# Antibody mutations at the Atu4866 interface

A proline in a surface loop, flanked by aromatic residues from a nearby strand, is the landmark of this site on Acidovorax protein Atu4866. The binder is an antibody Fv, with its heavy chain (HC) and light chain (LC) each numbered sequentially. Every structure and effect on binding here comes from computation rather than experiment.

Target: MFETGRWNVTDPTGKHVGVVEGDEYVRDGEHLLYRIDGNELYSAGPEGRLYGFIEGDLVIAPATSALLLRFVQE

Starting Fv: VH: QVQLVQSGAEVKKPGASVKVSCKASGYTFTSNTLNWMRQAPGQGLEWMGWIYPRTGAAKYADKFQGRVTFTLDTSISTAYMELSRLRSDDTAVYYCARANRYAAGLDYWGQGTLVTVSS VL: DVVMTQSPLSLPVTLGQPASISCRSSQSVDPDDPNTYLHWYLQKPGQSPQLLIYKASNRFSGVPDRFSGSGSGTDFTLKISRVEAEDVGVYYCMQADISTLTFGQGTKLEIK

Predicted starting complex, target first:
Amino acid sequence: MFETGRWNVTDPTGKHVGVVEGDEYVRDGEHLLYRIDGNELYSAGPEGRLYGFIEGDLVIAPATSALLLRFVQE
Amino acid sequence: QVQLVQSGAEVKKPGASVKVSCKASGYTFTSNTLNWMRQAPGQGLEWMGWIYPRTGAAKYADKFQGRVTFTLDTSISTAYMELSRLRSDDTAVYYCARANRYAAGLDYWGQGTLVTVSS
Amino acid sequence: DVVMTQSPLSLPVTLGQPASISCRSSQSVDPDDPNTYLHWYLQKPGQSPQLLIYKASNRFSGVPDRFSGSGSGTDFTLKISRVEAEDVGVYYCMQADISTLTFGQGTKLEIK
């Protein structure tokens, strides 16, 4: 779904978190924040732990289903 | 009306396995994570893990990793918890509970299932 | 791993008097953090737990206004302004983060 175009990533309040464009990573500048893998979002870095589930353009917390992030196409 | 109805009490011998069911009604089963907890007699609540019915993804608390498995039958809105290689200290009441997407807490709980492990 | 510590573990209270239960987390819980929350549950004798307070200070539906929650960081408090007979049971705090839940060890409230 995020394979084409440029997507802004925001927190639940609409505050900018990062961008995904051209690959599977959510970035803030040069910093890798998250990695998209199918319907799952992982923290970037050596641990690579599950951060959330991707449901449409939303990311939700696994334990509670609460909204974590939103993808917004530019 | 949201309801979680669990299977009945079970008596097991050490080394066996048990499978507890949790049937949901009154909401869209796939929209909310289910969490499993247990409570040994006279003890506090202990988190065992969760399963997300939309995808079947699950996480297990470290203490239960390798012994517990969560599964689903979404056609009947039912979740299952299977605990293997039972020992006497697995005697407890086992609960399923729904996570509320707004509150981010566990708003509806099953009635509990007593599992007794004795020789 | 997060450890939740409740105090006291046993709380005998005179009917009609206030009660206060403390919960301390080994890791910071910020009520303004959308990823981590603190909740309170009551388990009445012979019943399943029920949600009382979510996100540190919000009463869940049907919970009387004599219950209130407060706190931030590592320290949280549940207060009952006037204890009634129906308030008897075990109170649990619970930290919910993105992928794990952690309960406190429980506080048993009894009428003396």
């Amino acid at each position: 779904m995020f394979e084409t175009g440029r997507w802004n990533v925001t927190d639940p309040t609409g505050k900018h978190v990062g961008v995904v464009e051209g690959d599977e990573y959510v970035r803030d500048g040069e910093h890798l924040l998250y990695r998209i893998d199918g319907n799952e979002l992982y923290s970037a870095g050596p641990e690579g732990r599950l951060y959330g589930f991707i449901e449409g353009d939303l990311v939700i917390a696994p334990a509670t289903s609460a909204l974590l992030l939103r993808f917004v196409q530019e | 009306q949201v309801q979680l109805v669990q299977s009945g009490a079970e008596v097991k011998k050490p080394g066996a396995s048990v499978k507890v069911s949790c049937k949901a009604s009154g909401y869209t089963f796939t929209s909310n994570t289910l969490n499993w907890m247990r409570q040994a007699p006279g003890q506090g609540l202990e988190w065992m893990g969760w399963i997300y019915p939309r995808t079947g993804a699950a996480k297990y608390a470290d203490k239960f990793q390798g012994r517990v498995t969560f599964t689903l039958d979404t056609s009947i809105s039912t979740a299952y918890m299977e605990l293997s290689r039972l020992r006497s200290d697995d005697t407890a009441v086992y609960y399923c509970a729904r996570a509320n997407r707004y509150a981010a807490g566990l708003d509806y709980w099953g009635q509990g299932t007593l599992v007794t492990v004795s020789s | 791993d997060v450890v939740m510590t409740q105090s006291p573990l046993s709380l005998p209270v005179t009917l009609g008097q206030p009660a206060s239960i403390s919960c301390r987390s080994s890791q910071s819980v910020d009520p303004d953090d959308p990823n981590t929350y603190l909740h309170w549950y009551l388990q009445k004798p012979g019943q399943s737990p029920q949600l009382l307070i979510y996100k540190a200070s919000n009463r869940f539906s049907g919970v009387p206004d004599r219950f209130s929650g407060s706190g931030s960081g590592t320290d949280f408090t549940l207060k009952i302004s006037r204890v009634e007979a129906e308030d008897v049971g075990v109170y649990y705090c619970m930290q919910a983060d993105i992928s794990t839940l952690t309960f406190g060890q429980g506080t048993k409230l009894e009428i003396k």

Each step mutates the parent sequence, meaning the best design so far.

## Step 1: HC Trp50Ile/LC Leu101Gln

Predicted affinity is far lower with HC Trp50Ile/LC Leu101Gln. HC Trp50 lies against target Phe53, Pro62 and Ala63, whereas LC Leu101 only grazes the target. Losing the broad indole ring is a plausible cause, but the variant cannot be placed reliably, and either mutation could contribute.

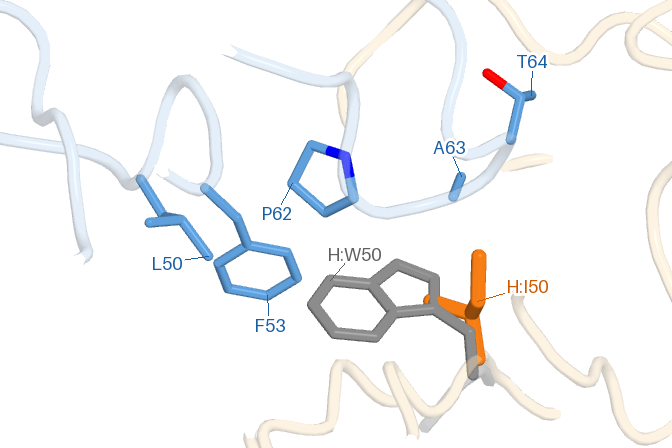
HC Trp50Ile is overlaid on the parent pose near target Phe53, Pro62 and Ala63, with the old side chain gray, the new orange and the target blue. Dashes in these pictures mark polar contacts in a single prediction; a bond that most other predictions lack is treated as absent in the text.

## Step 2: HC Asn35Arg/Tyr52Glu

HC Asn35Arg/Tyr52Glu is much less likely to bind, by the model, and gives no trustworthy complex. HC Asn35 normally hydrogen-bonds to the backbone of target Ala63, while HC Tyr52 contacts target Phe53 and Ile60 and hydrogen-bonds to Glu55. Arginine may crowd the loop, and glutamate may repel target Glu55.

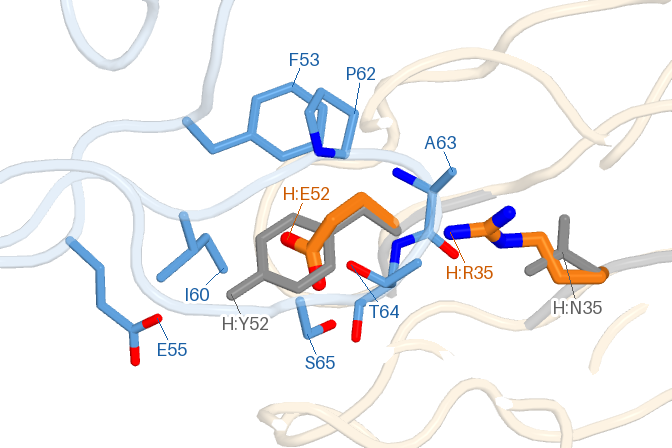
HC Asn35Arg/Tyr52Glu is overlaid on the parent pose beside target Phe53, Glu55 and Ala63.

## Step 3: HC Ala99Leu/LC Asp97Met

With HC Ala99Leu/LC Asp97Met, predicted affinity drops steeply. HC Ala99 rests against target Thr64, and LC Asp97 just brushes target Ala63 and Thr64. Leucine may be too large for the alanine's space, although there is no dependable structure of the variant to check.

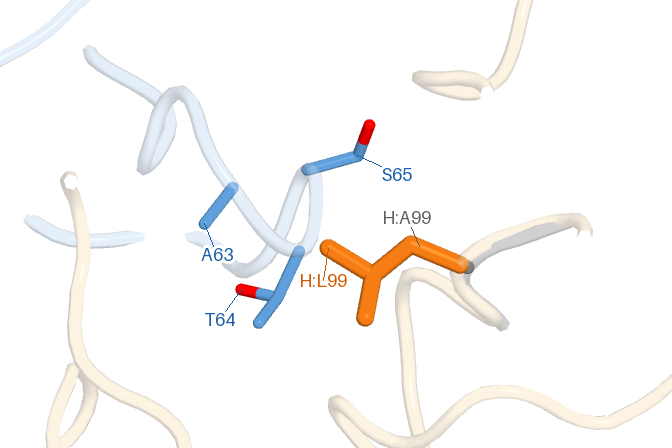
HC Ala99Leu is superimposed on the parent pose near target Ala63, Thr64 and Ser65.

## Step 4: HC Tyr52Ile/LC Ser99Leu

HC Tyr52Ile/LC Ser99Leu has higher predicted affinity and becomes the parent sequence. Where LC Ser99 hardly reaches target Ala63, leucine packs against target Leu50 and Pro62. HC Ile52 also meets that proline but gives up the tyrosine's contacts, and LC Asn35 loses its hydrogen bond to target Tyr51. The new hydrophobic packing probably outweighs those losses.

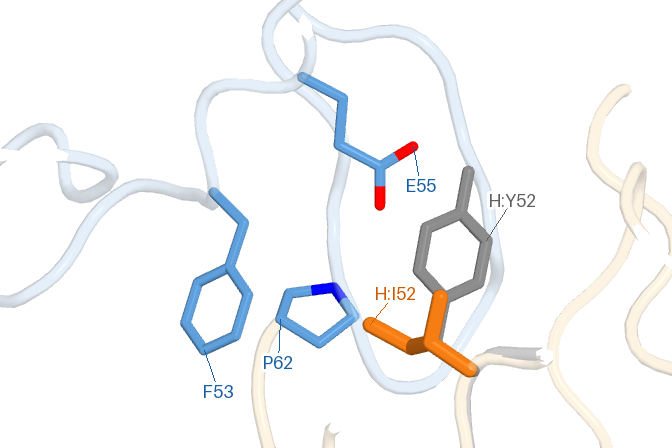
HC Tyr52Ile appears near target Phe53, Glu55 and Pro62, with the old binder overlaid on the new pose.

## Step 5: HC Ile52Tyr/LC Asn35Trp

Predicted affinity rises with HC Ile52Tyr/LC Asn35Trp, and both mutations carry forward. HC Tyr52 again lies against target Phe53 and Ile60 and hydrogen-bonds to Glu55. LC Trp35 reaches beyond target Tyr51 to Leu68 and Leu69. HC Ala57 and LC Ile98 also gain packing, while HC Thr33 loses some. Either aromatic ring could account for the gain.

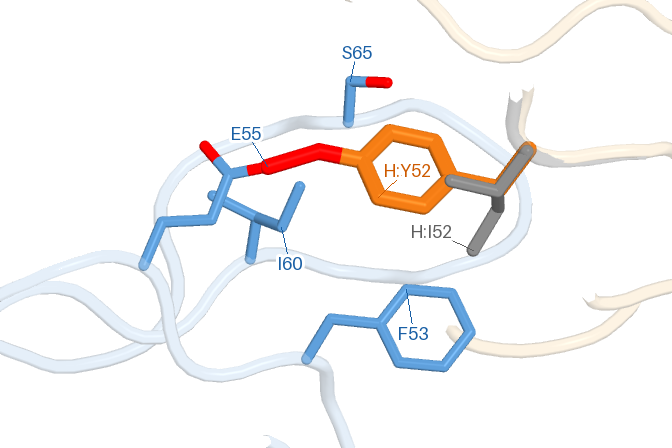
HC Ile52Tyr appears beside target Phe53, Glu55 and Ile60, with the old binder overlaid on the new pose.

## Step 6: HC Arg54Lys/LC Asp32Lys

HC Arg54Lys/LC Asp32Lys leaves predicted affinity about the same, so the parent sequence stays. HC Lys54 keeps the salt bridge to target Glu55 without the arginine's packing, which suggests that charge is what counts. LC position 32 makes no lasting target contact with either side chain.

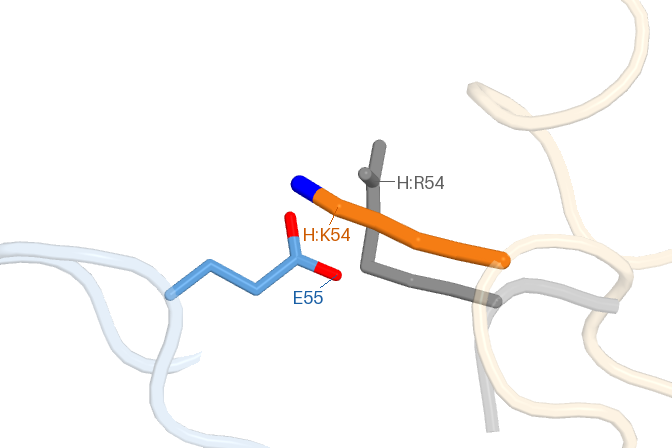
HC Arg54Lys is shown with target Glu55.

## Step 7: HC Tyr102Ser/LC Trp35Asn

By the model, HC Tyr102Ser/LC Trp35Asn is more likely to bind, and it becomes the parent sequence. LC Asn35 trades packing against target Leu68 and Leu69 for a hydrogen bond to Tyr51, whose hydroxyl may suit a polar partner. HC position 102 has no stable target contact before or after, so contacts cannot explain any share it has.

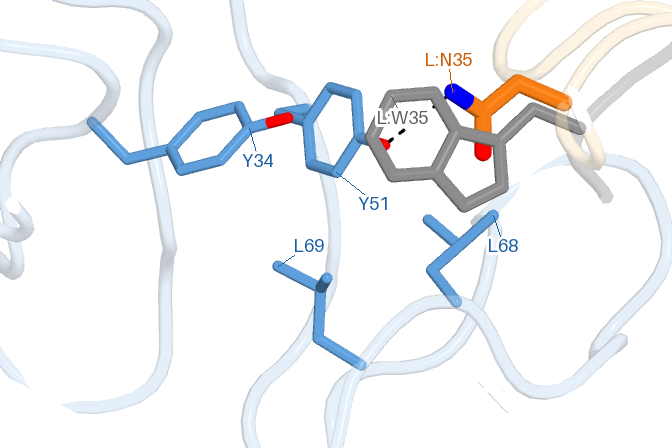
LC Trp35Asn is shown near target Tyr51, Leu68 and Leu69.

## Step 8: HC Ala57Arg/LC Leu99Asn

Predicted affinity is essentially unchanged by HC Ala57Arg/LC Leu99Asn, and neither mutation is kept. HC Arg57 still touches target Phe53 and adds a salt bridge to Glu40. LC Asn99 replaces packing against target Leu50 and Pro62 with a hydrogen bond to the Leu50 backbone. Polar gains may offset the hydrophobic loss.

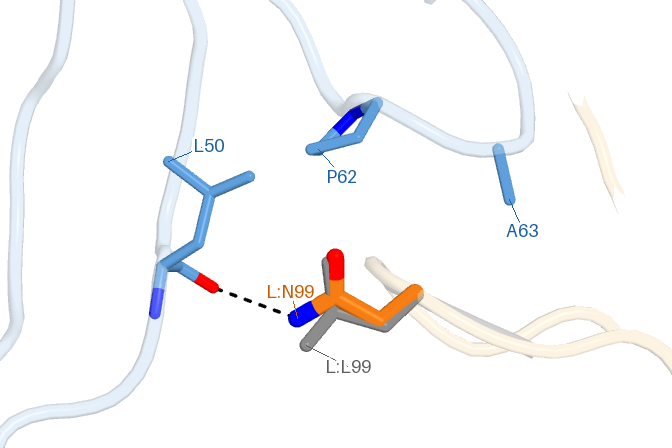
LC Leu99Asn is shown beside target Leu50, Pro62 and Ala63.

## Step 9: HC Ala57Tyr/LC Asp97Gln

HC Ala57Tyr/LC Asp97Gln is about as likely to bind, by the model, and the parent sequence stands. HC Tyr57 adds target Leu50 to the existing Phe53 contact, while LC Gln97, like the aspartate, only skims the loop. The extra contact apparently brings little net benefit.

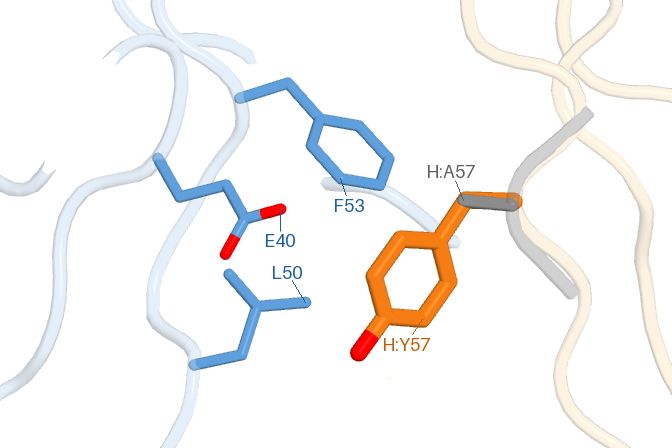
HC Ala57Tyr is shown with target Glu40, Leu50 and Phe53.

## Step 10: HC Tyr52Gly/Arg54Phe

Predicted affinity is lower for HC Tyr52Gly/Arg54Phe, which is set aside. Glycine scarcely reaches target Phe53 and loses the Ile60 contact and Glu55 hydrogen bond. Phenylalanine rests against target Glu55 but cannot form a salt bridge. Depriving that carboxylate of its partners probably hurts, and LC Asn35 also loses contact with target Tyr51.

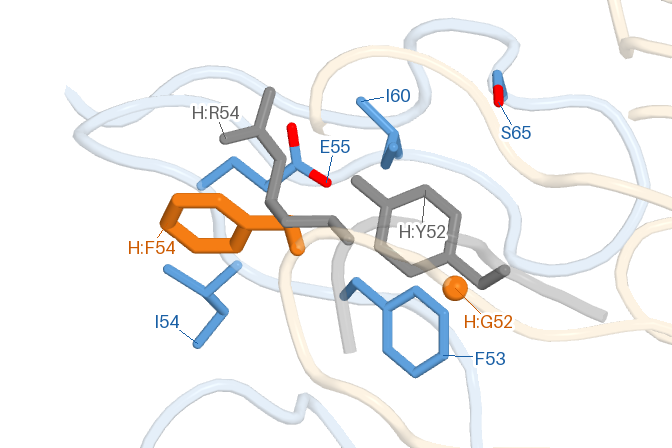
HC Tyr52Gly/Arg54Phe is shown near target Phe53, Glu55 and Ile60.

## Step 11: HC Arg101Pro/LC Ala56Ile

HC Arg101Pro/LC Ala56Ile gives higher predicted affinity, and both join the parent sequence. Proline touches target Ser65 as arginine does, and neither residue at LC position 56 steadily engages the target. LC Pro34 gains contact with target Pro12, while HC Ala104 and LC Ile98 ease away from target Thr64 and Pro62, respectively. Proline may stiffen the third HC binding loop, but the contacts do not settle the cause.

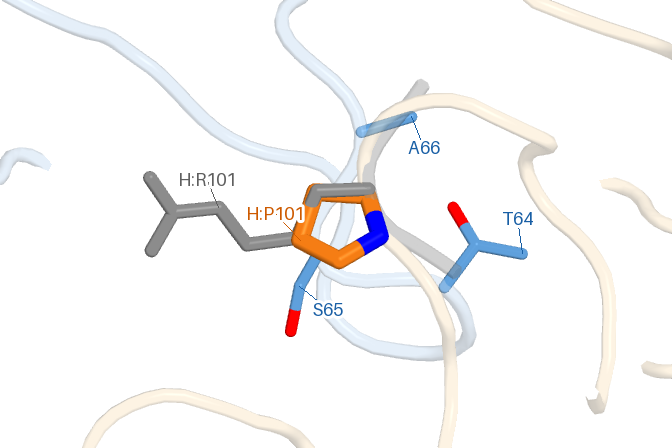
HC Arg101Pro is shown beside target Thr64, Ser65 and Ala66.

## Step 12: HC Thr33Val/Arg54Asn

The model makes HC Thr33Val/Arg54Asn far less likely to bind, so it is dropped. Valine keeps the backbone hydrogen bond to target Ser65 but, lacking a hydroxyl, loses the side-chain bonds to Ser65 and the Pro62 backbone. HC Asn54 reduces the salt bridge with target Glu55 to a hydrogen bond. Both polar losses may matter.

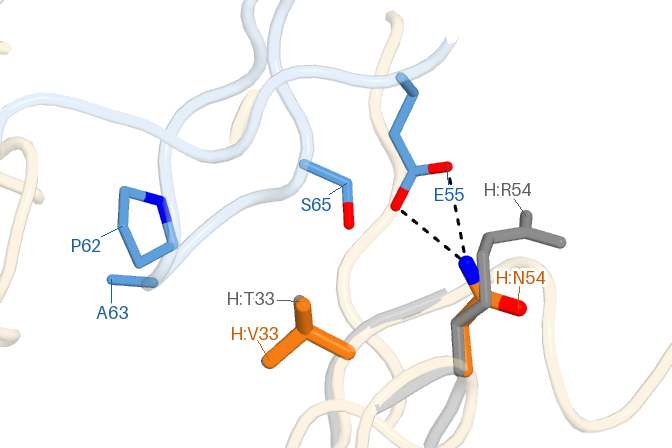
HC Thr33Val/Arg54Asn is shown with target Glu55, Pro62 and Ser65.

## Step 13: HC Thr55Val/Pro101Asn

HC Thr55Val/Pro101Asn sharply lowers predicted affinity and is not kept. HC Val55 remains peripheral near target Asn39, HC Asn101 still touches target Ser65, and packing around target Pro62 even increases. These contacts do not explain the drop, though lost loop rigidity is a possibility.

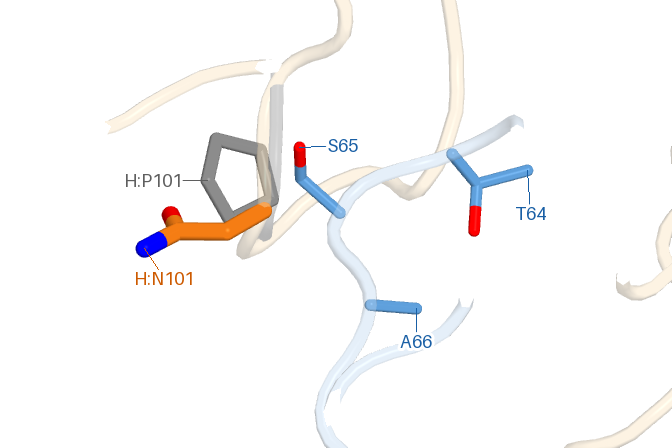
HC Pro101Asn is shown near target Thr64, Ser65 and Ala66.

## Step 14: HC Ala99Asn/Ala104Ser

Predicted affinity is much lower with HC Ala99Asn/Ala104Ser, leaving the parent sequence in place. HC Asn99 still meets target Thr64, and HC Ser104 still only grazes target Thr64 and Ala66. With contacts so similar, crowding or burial of an unpaired polar group is a tentative explanation.

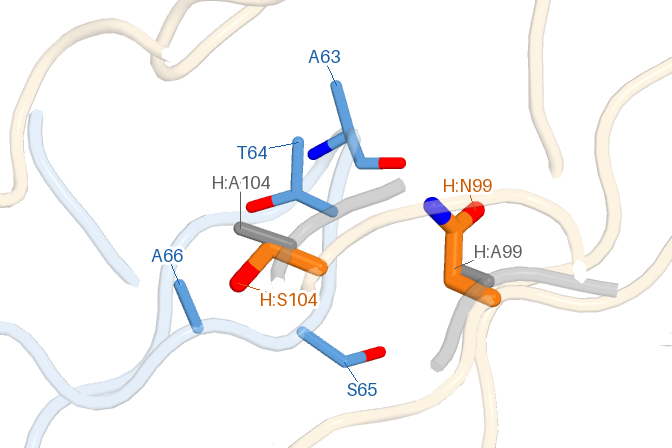
HC Ala99Asn/Ala104Ser is shown along target Ala63 to Ala66.

## Step 15: HC Arg54Lys/Ala104Asn

HC Arg54Lys/Ala104Asn has far lower predicted affinity and is discarded. Lysine preserves the packing and salt bridge with target Glu55, while HC Asn104 now presses against target Ala66. Since lysine is tolerated in step 6, suspicion falls on the larger, polar asparagine, although no variant tests it alone.

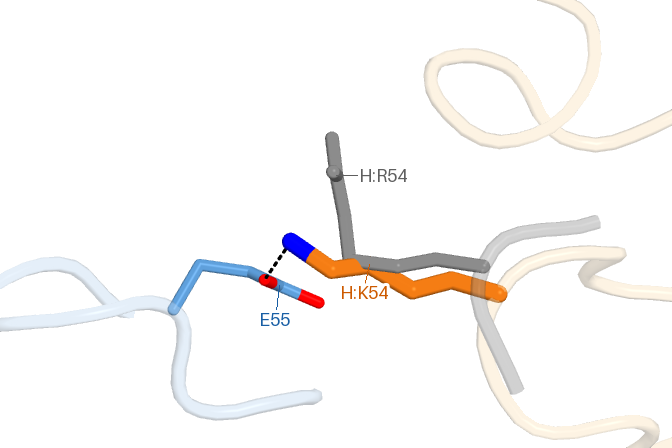
HC Arg54Lys is shown next to target Glu55.

## The resulting design and the target's preferences

The best design comes from step 11 and has far higher predicted affinity than the start, with a confidently modelled interface. It carries HC Arg101Pro/Tyr102Ser and LC Ala56Ile/Ser99Leu.

Final Fv: VH: QVQLVQSGAEVKKPGASVKVSCKASGYTFTSNTLNWMRQAPGQGLEWMGWIYPRTGAAKYADKFQGRVTFTLDTSISTAYMELSRLRSDDTAVYYCARANPSAAGLDYWGQGTLVTVSS VL: DVVMTQSPLSLPVTLGQPASISCRSSQSVDPDDPNTYLHWYLQKPGQSPQLLIYKISNRFSGVPDRFSGSGSGTDFTLKISRVEAEDVGVYYCMQADILTLTFGQGTKLEIK

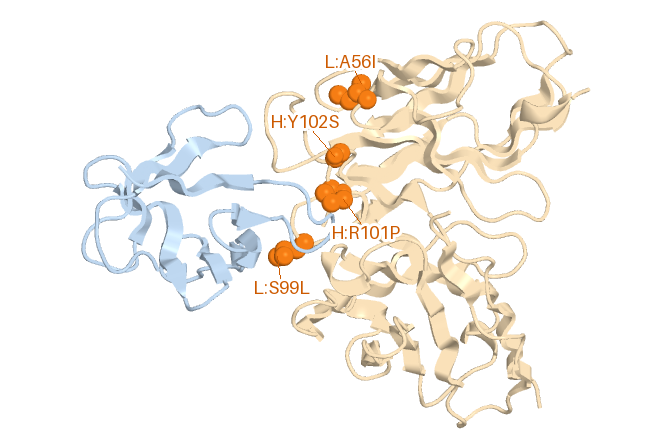
The final complex shows the target in pale blue and the binder in pale orange, with side chains that differ from the start as orange spheres.

The predictions favor a binder that holds the target loop from Pro62 to Ser65 with hydrogen bonds from HC Thr33, HC Asn35 and the LC Ile98 backbone. Around it, they favor aromatic HC Trp50 and Tyr52 against target Phe53, a positive charge at HC position 54 for target Glu55, and aliphatic LC Ile98 and Leu99 against target Tyr51 and Leu50, respectively. Alanines at HC positions 99 and 104 and proline at 101 appear to suit the target's loop, while HC position 57 accepts larger residues.

Because the mutations come in pairs, these single-position preferences are inferences. On that evidence, the predictions argue against enlarging HC residues 35, 99 or 104, removing the HC Thr33 hydroxyl or HC Trp50 ring, and leaving target Glu55 without a positive partner.